# Antibody substitutions against a phage protein domain

An arginine stands out at this site, in a loop just beyond a valine-rich strand. It belongs to the target, the replication protein A C-terminal domain-containing protein of Salicola phage SCTP-2 (possibly just one domain of it). All structures and binding effects here are computed, and none was measured.

Target: MTNETTQTQTQTVTATRRGRPLSTKGRKARNAVLRILNSEQGTQGVTAKDIARQGKMSATAVRNRLNALERAGKVVKVGVRKSDGKGRPQAVYVKA

Starting antibody Fv: VH: QVQLVQSGAEVKKPGASVKVSCKASGYTFTSYFISWVRQAPGQGLEWMGVIESGDDTEYAQKLQGRVTMTTDTSTSTAYMELRSLRSDDTAVYYCARQGLVHMDVWGQGTTVTVSS VL: DIQMTQSPSSLSASVGDRVTITCRASEDIDKALSWYQQKPGKAPKLLIYAATFLATGVPSRFSGSGSGTDFTLTISSLQPEDFATYYCQQMFNGTTFGQGTKLEIK

Predicted starting complex, target first:
Amino acid sequence: MTNETTQTQTQTVTATRRGRPLSTKGRKARNAVLRILNSEQGTQGVTAKDIARQGKMSATAVRNRLNALERAGKVVKVGVRKSDGKGRPQAVYVKA
Amino acid sequence: QVQLVQSGAEVKKPGASVKVSCKASGYTFTSYFISWVRQAPGQGLEWMGVIESGDDTEYAQKLQGRVTMTTDTSTSTAYMELRSLRSDDTAVYYCARQGLVHMDVWGQGTTVTVSS
Amino acid sequence: DIQMTQSPSSLSASVGDRVTITCRASEDIDKALSWYQQKPGKAPKLLIYAATFLATGVPSRFSGSGSGTDFTLTISSLQPEDFATYYCQQMFNGTTFGQGTKLEIK
């Protein structure tokens, strides 16, 4: 997948100014998150924990990618699901 | 196409039990939860409970102790059993496919009538 | 339990009217709110999820708004097929339906 925008210099410049390039682990996490969001789970709702389990990666890496995607408008945090009073609520995301 | 097909209408006497089935097709059964919702004649929707993967269940407190929800993954079928039936259990019983944020596909409903 | 209170309980409206139905949660549920439409003798149909997202196949005249405790379903130009009972539902902690709002032809 190319991240470049040889078609438009303005879009390429904007993309590179938003932050430093992702590491190999960061790219793996982003790709796993995007794959799951583009499945039915993206409309069904997902948690960072569920994505981490499916992609066999750390919840922290997944949360970092979800936060970046939320800032980019690609996902929406839609509140939390709380299992019958147990534990802390888990943030639930849907694809924008 | 995603579909939930429920068992047929039941007529029961007070004190009996009823077991309603809900056969799923068109999707990976174990990837979603199944909720049960009932509706008494002329009344609103009442959530009864949900069965998650691995037979993890959550029941409405009002029904705790009288309801059991199960699945058979080999047949993609969910079951809801309601025991010690009373006349105010007369309702249409729905199963619904549930994700984390909605119930997007519903069965056609099963009418259960409890009468002397 | 989280209580969900709909307003009004019923209303009459004419084809072409703009209709607003509200739903209030007894505690903050963020955006964990769905709206359903039910016609007599039929199962409920999902309209809106996560407070504002339109379910597949639902006409764009339906919209949802709100977060926290106050939520609104709006039908921008009422059609004959929209006369039904509408339910909100929270899924923040357990599941609770509102009592329903019956929308009738004036």

Numbering is sequential along each chain. Antibody residues are marked VH or VL; unmarked residues are the target's. Each mutant is built on and compared with the incumbent, the best design so far.

## VH E52D/E58R and VL K31F

VH E52 forms a salt bridge with R81, VH E58 lies near like-charged D84, and VL K31 contacts V78. What does changing all three do?

Predicted affinity decreases sharply. No reliable complex emerges, so the cause is unclear.

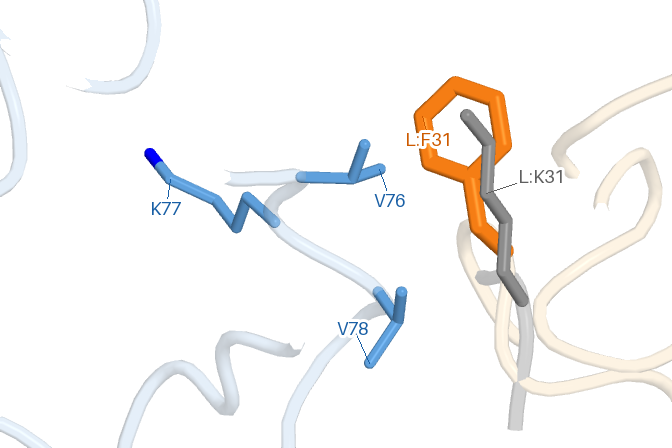
VL K31F beside V76, K77 and V78, with old side chains gray, new ones orange and target residues blue. Dashes in these pictures mark polar contacts in a single prediction; a bond that most other predictions lack is treated as absent in the text.

## VL A32I/F92Y

VL A32 makes a backbone hydrogen bond with V78, and VL F92 rests on V80. How do larger residues fare?

They are expected to help, and both are kept. Isoleucine covers V78, G79 and R81, while tyrosine adds packing and a backbone bond with K82. Broader coverage may outweigh losing VH E52's salt bridge.

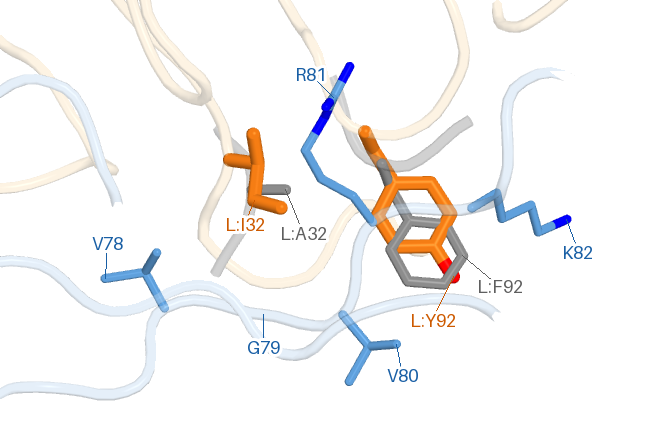
VL A32I/F92Y with V78 through K82.

## VL D30Q/N93S

VL D30 touches G79 and hydrogen-bonds to the V80 backbone; VL N93 meets K82. Do these polar swaps matter?

Predicted affinity increases, making this the incumbent. Both positions keep their partners, so the contacts do not explain the gain.

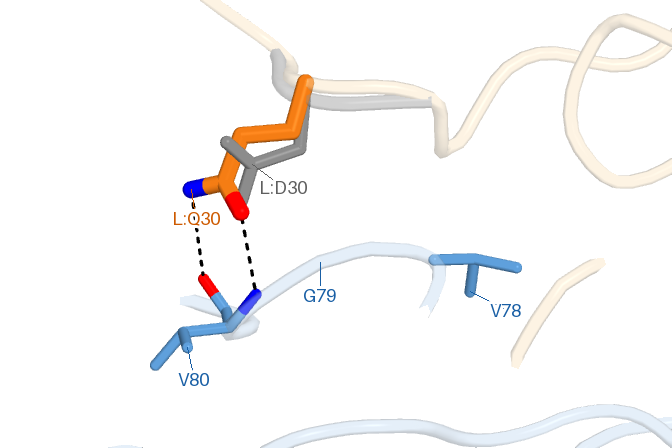
VL D30Q near V78, G79 and V80.

## VH R97N and VL F53L

VH R97 pairs with E40, and VL F53 covers V76, V94 and A96. What follows from shrinking both?

The pair is expected to hurt. The salt bridge disappears and leucine only grazes the patch; either loss could contribute.

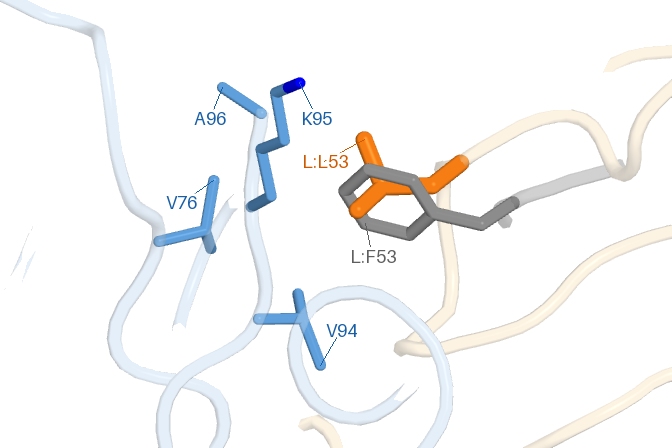
VL F53L with V76, V94, K95 and A96.

## VL I32R/Y92G

VL I32 lies against V78, G79 and R81, and VL Y92 against V80 through K82. What do arginine and glycine bring?

Predicted affinity is essentially unchanged, and the incumbent stays. Glycine loses contact, while arginine bonds to the V80 backbone but approaches positive R81. The restored salt bridge from VH E52 may compensate.

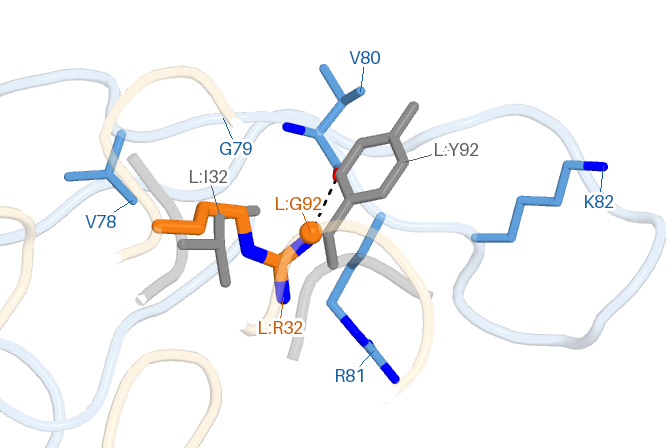
VL I32R/Y92G with V78 through K82.

## VH E58A and VL Y49N

VH E58 still neighbors D84, and framework residue VL Y49 leans on T43 and V94. What if both are trimmed?

Predicted affinity decreases. Alanine has no lasting contact, and asparagine trades ring packing for a bond to the T43 backbone, probably a poor exchange.

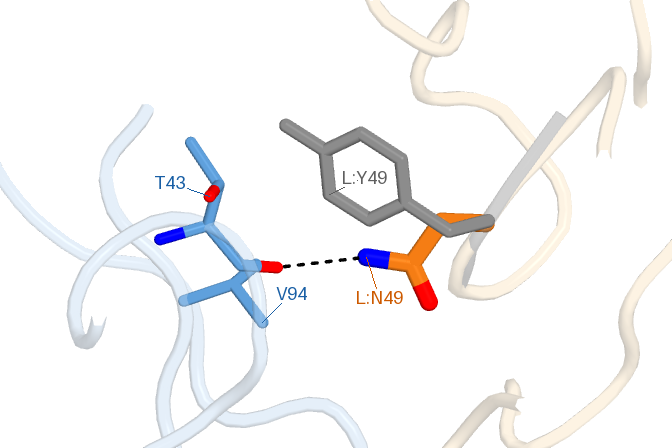
VL Y49N beside T43 and V94.

## VH G99T and VL I32S/F53L

VH G99 skims Q44, VL I32 covers V78, G79 and R81, and VL F53 spans V76, V94 and A96. How does this combination do?

It is expected to help, and all three carry forward. Threonine packs on Q44, serine bonds to the G79 backbone, and VL E27 gains a salt bridge with R81, perhaps together explaining the gain. Leucine now holds its patch and VH R97 loses E40, suggesting that neither the ring nor that bridge is indispensable.

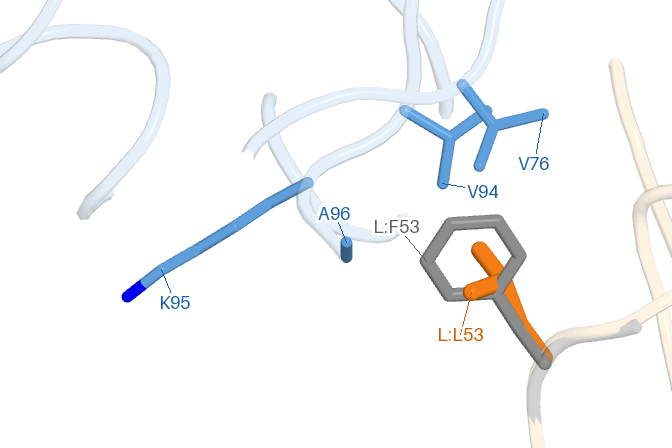
VL F53L with V76, V94, K95 and A96, the old binder laid onto the new pose.

## VH L100N and VL M91L/S93G

VH L100, in CDR-H3, packs on V92 and shares a backbone bond with Q44. VL M91 brushes G79 and V80, and VL S93 contacts R81. What happens on replacing them?

Predicted affinity decreases steeply. Asparagine hydrogen-bonds to G45, D50 and R81, but the pose shifts, and both the Q44 backbone bond and VH V101's packing on V94 vanish. The new polar bonds apparently cannot repay this.

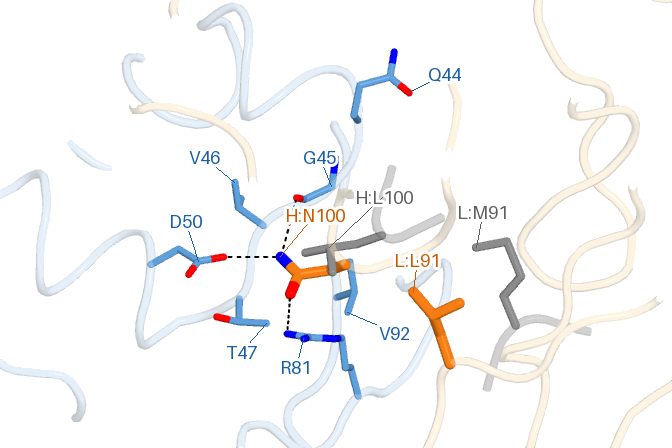
VH L100N and VL M91L near Q44, G45, D50, R81 and V92.

## VH L100N and VL M91L

What if the same residues by V92 and V80 change while VL S93 stays?

This too is expected to hurt badly. The pose again shifts, with the same asparagine bonds. The loss therefore does not require VL S93G, though the other two substitutions remain unseparated.

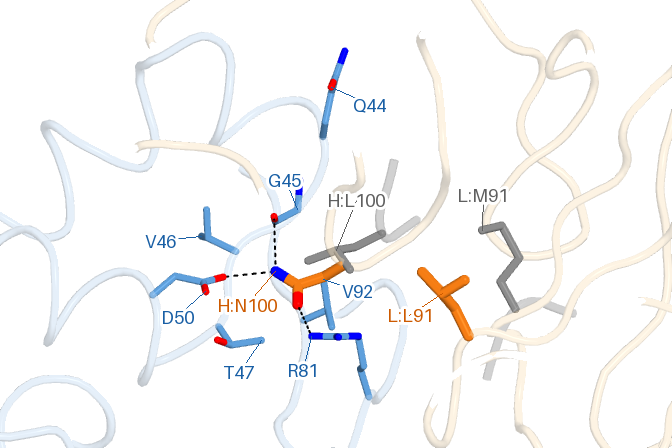
VH L100N and VL M91L among Q44, G45, D50, R81 and V92.

## VL L53P/M91F

VL L53 covers V76, V94 and A96, while VL M91 hardly reaches G79 and V80. How do two rings fit?

A large decrease in affinity is predicted, with no dependable pose. Proline might distort CDR-L2, or phenylalanine might crowd the interface.

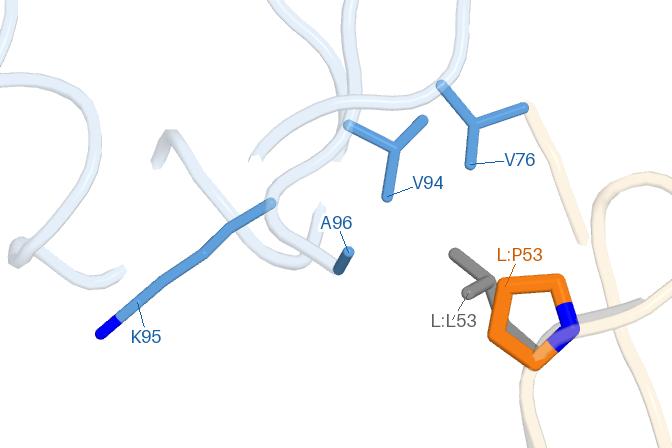
VL L53P with V76, V94, K95 and A96, the mutant laid onto the earlier pose.

## VH S31A/E58D and VL S32Y

VH S31 grazes Q44, VH E58 hydrogen-bonds to S83, and VL S32 bonds to the G79 backbone. What is the net effect?

The substitutions are expected to hurt considerably. Tyrosine spreads across V78 through R81, but aspartate loses S83, VL E27 loses R81 and VL Q30 loses G79. The ring may displace its neighbors.

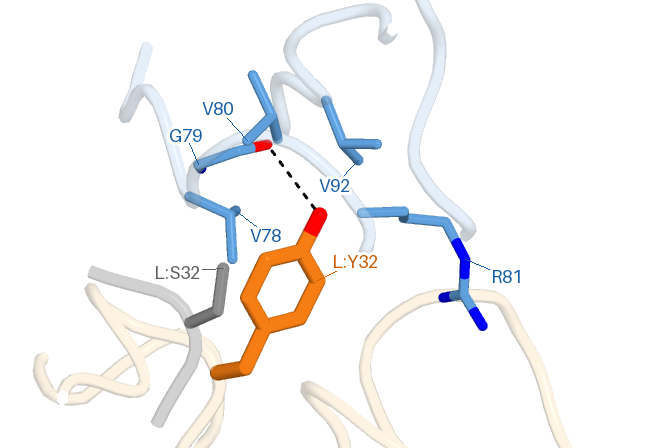
VL S32Y with V78 through R81 and V92.

## VH S31H/T99D

VH S31 lightly touches Q44, and VH T99 packs against it. How do histidine and aspartate compare?

Predicted affinity decreases greatly, and no trustworthy pose forms. Repulsion between aspartate and E40 is one untested possibility.

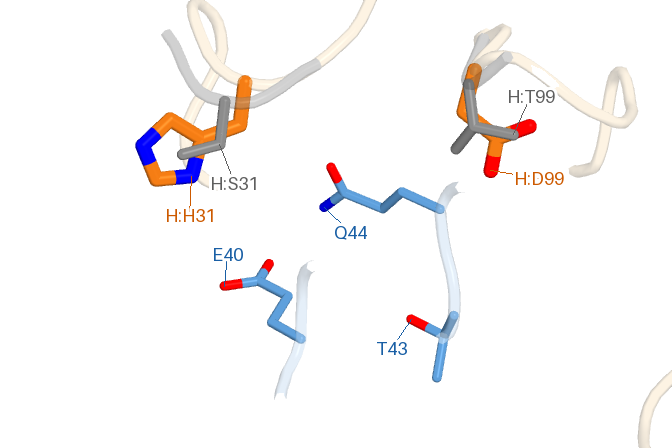
VH S31H/T99D near E40, T43 and Q44.

## VH E58S and VL T52I/G94L

VH E58 bonds to S83, VL T52 skims V76, and VL G94 brushes R81 and S83. Which way does this mutant go?

Predicted affinity increases, giving a new incumbent. Serine barely reaches S83, but leucine packs there and isoleucine settles on V76. Added nonpolar contact at both edges plausibly helps.

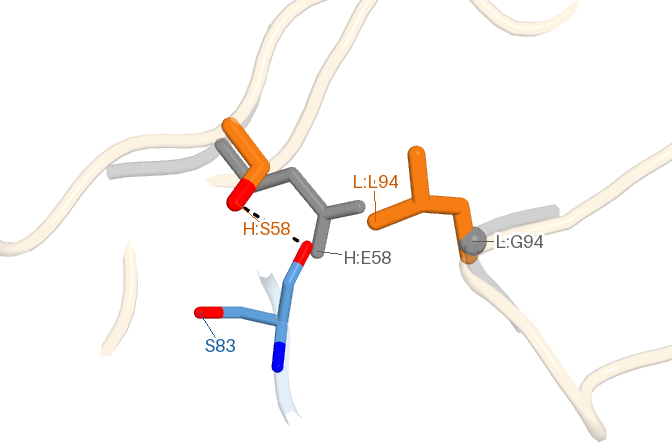
VH E58S and VL G94L around S83.

## VL A50D/Y92F

VL A50 sits on V76; VL Y92 contacts G79, R81 and P89 and bonds to the R81 backbone. What does adding a charge and removing a hydroxyl do?

It is expected to hurt severely, leaving no credible pose. The starting design accommodates VL F92, so aspartate against nonpolar V76 seems the likelier cause.

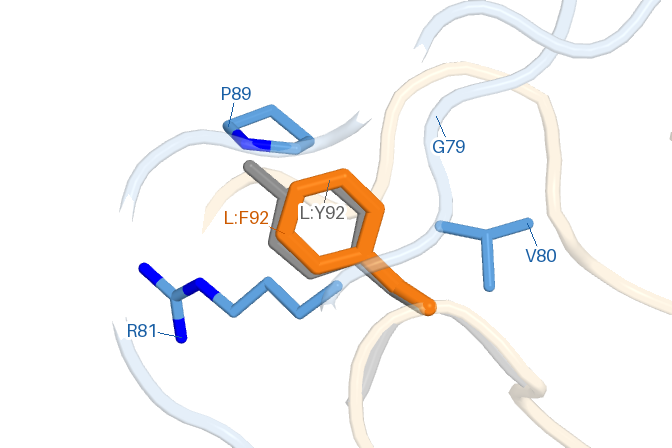
VL Y92F with G79, V80, R81 and P89, the mutant laid onto the earlier pose.

## VH L100G and VL Y92R

VH L100 rests on V92, and VL Y92 on G79, R81 and P89. What results from glycine and arginine here?

Predicted affinity decreases markedly. Glycine keeps the Q44 backbone bond but loses V92, arginine packs only on V80, and VL E27's salt bridge breaks. Lost packing at both positions probably contributes.

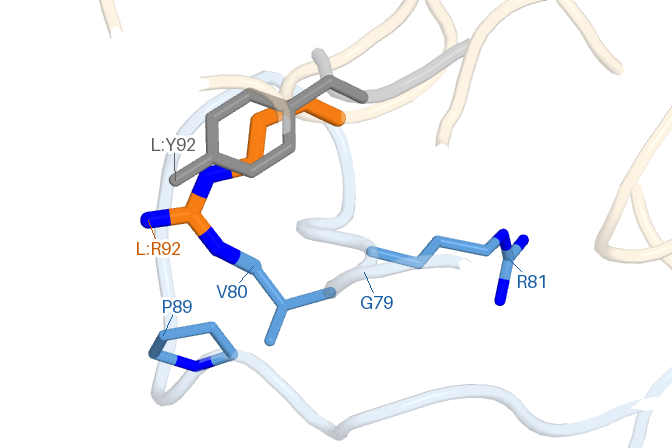
VL Y92R with G79, V80, R81 and P89.

## The resulting design

The best design carries VH E58S/G99T and VL D30Q/A32S/T52I/F53L/F92Y/N93S/G94L. Its interface is confidently modelled, and its predicted affinity far exceeds the start's.

Sequence: VH: QVQLVQSGAEVKKPGASVKVSCKASGYTFTSYFISWVRQAPGQGLEWMGVIESGDDTSYAQKLQGRVTMTTDTSTSTAYMELRSLRSDDTAVYYCARQTLVHMDVWGQGTTVTVSS VL: DIQMTQSPSSLSASVGDRVTITCRASEDIQKSLSWYQQKPGKAPKLLIYAAILLATGVPSRFSGSGSGTDFTLTISSLQPEDFATYYCQQMYSLTTFGQGTKLEIK

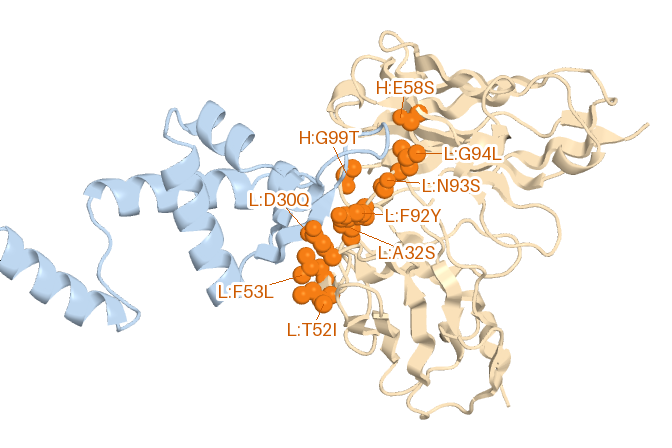
The final complex, target pale blue and binder pale orange, with changed side chains as orange spheres.

## What the target wants

The predictions favor nonpolar side chains over V76, V92, V94 and A96, supplied by VL Y49, A50, I52 and L53 and VH L100 and V101. Q44 suits neutral neighbors: VH Y32 hydrogen-bonds to it and to E40, VH T99 packs against it, and VH L100 bonds to its backbone.

Around R81, they favor an acid at VL 27, an aromatic at VL 92, neutral hydrogen-bond donors at VL 30 and 32 for the G79 backbone, and leucine at VL 94 against S83.

Because substitutions come in groups, the cautions are inferences: avoid acids at VL 50 and VH 99, proline at VL 53, tyrosine at VL 32, and giving up the packing of VH L100 or VL Y49.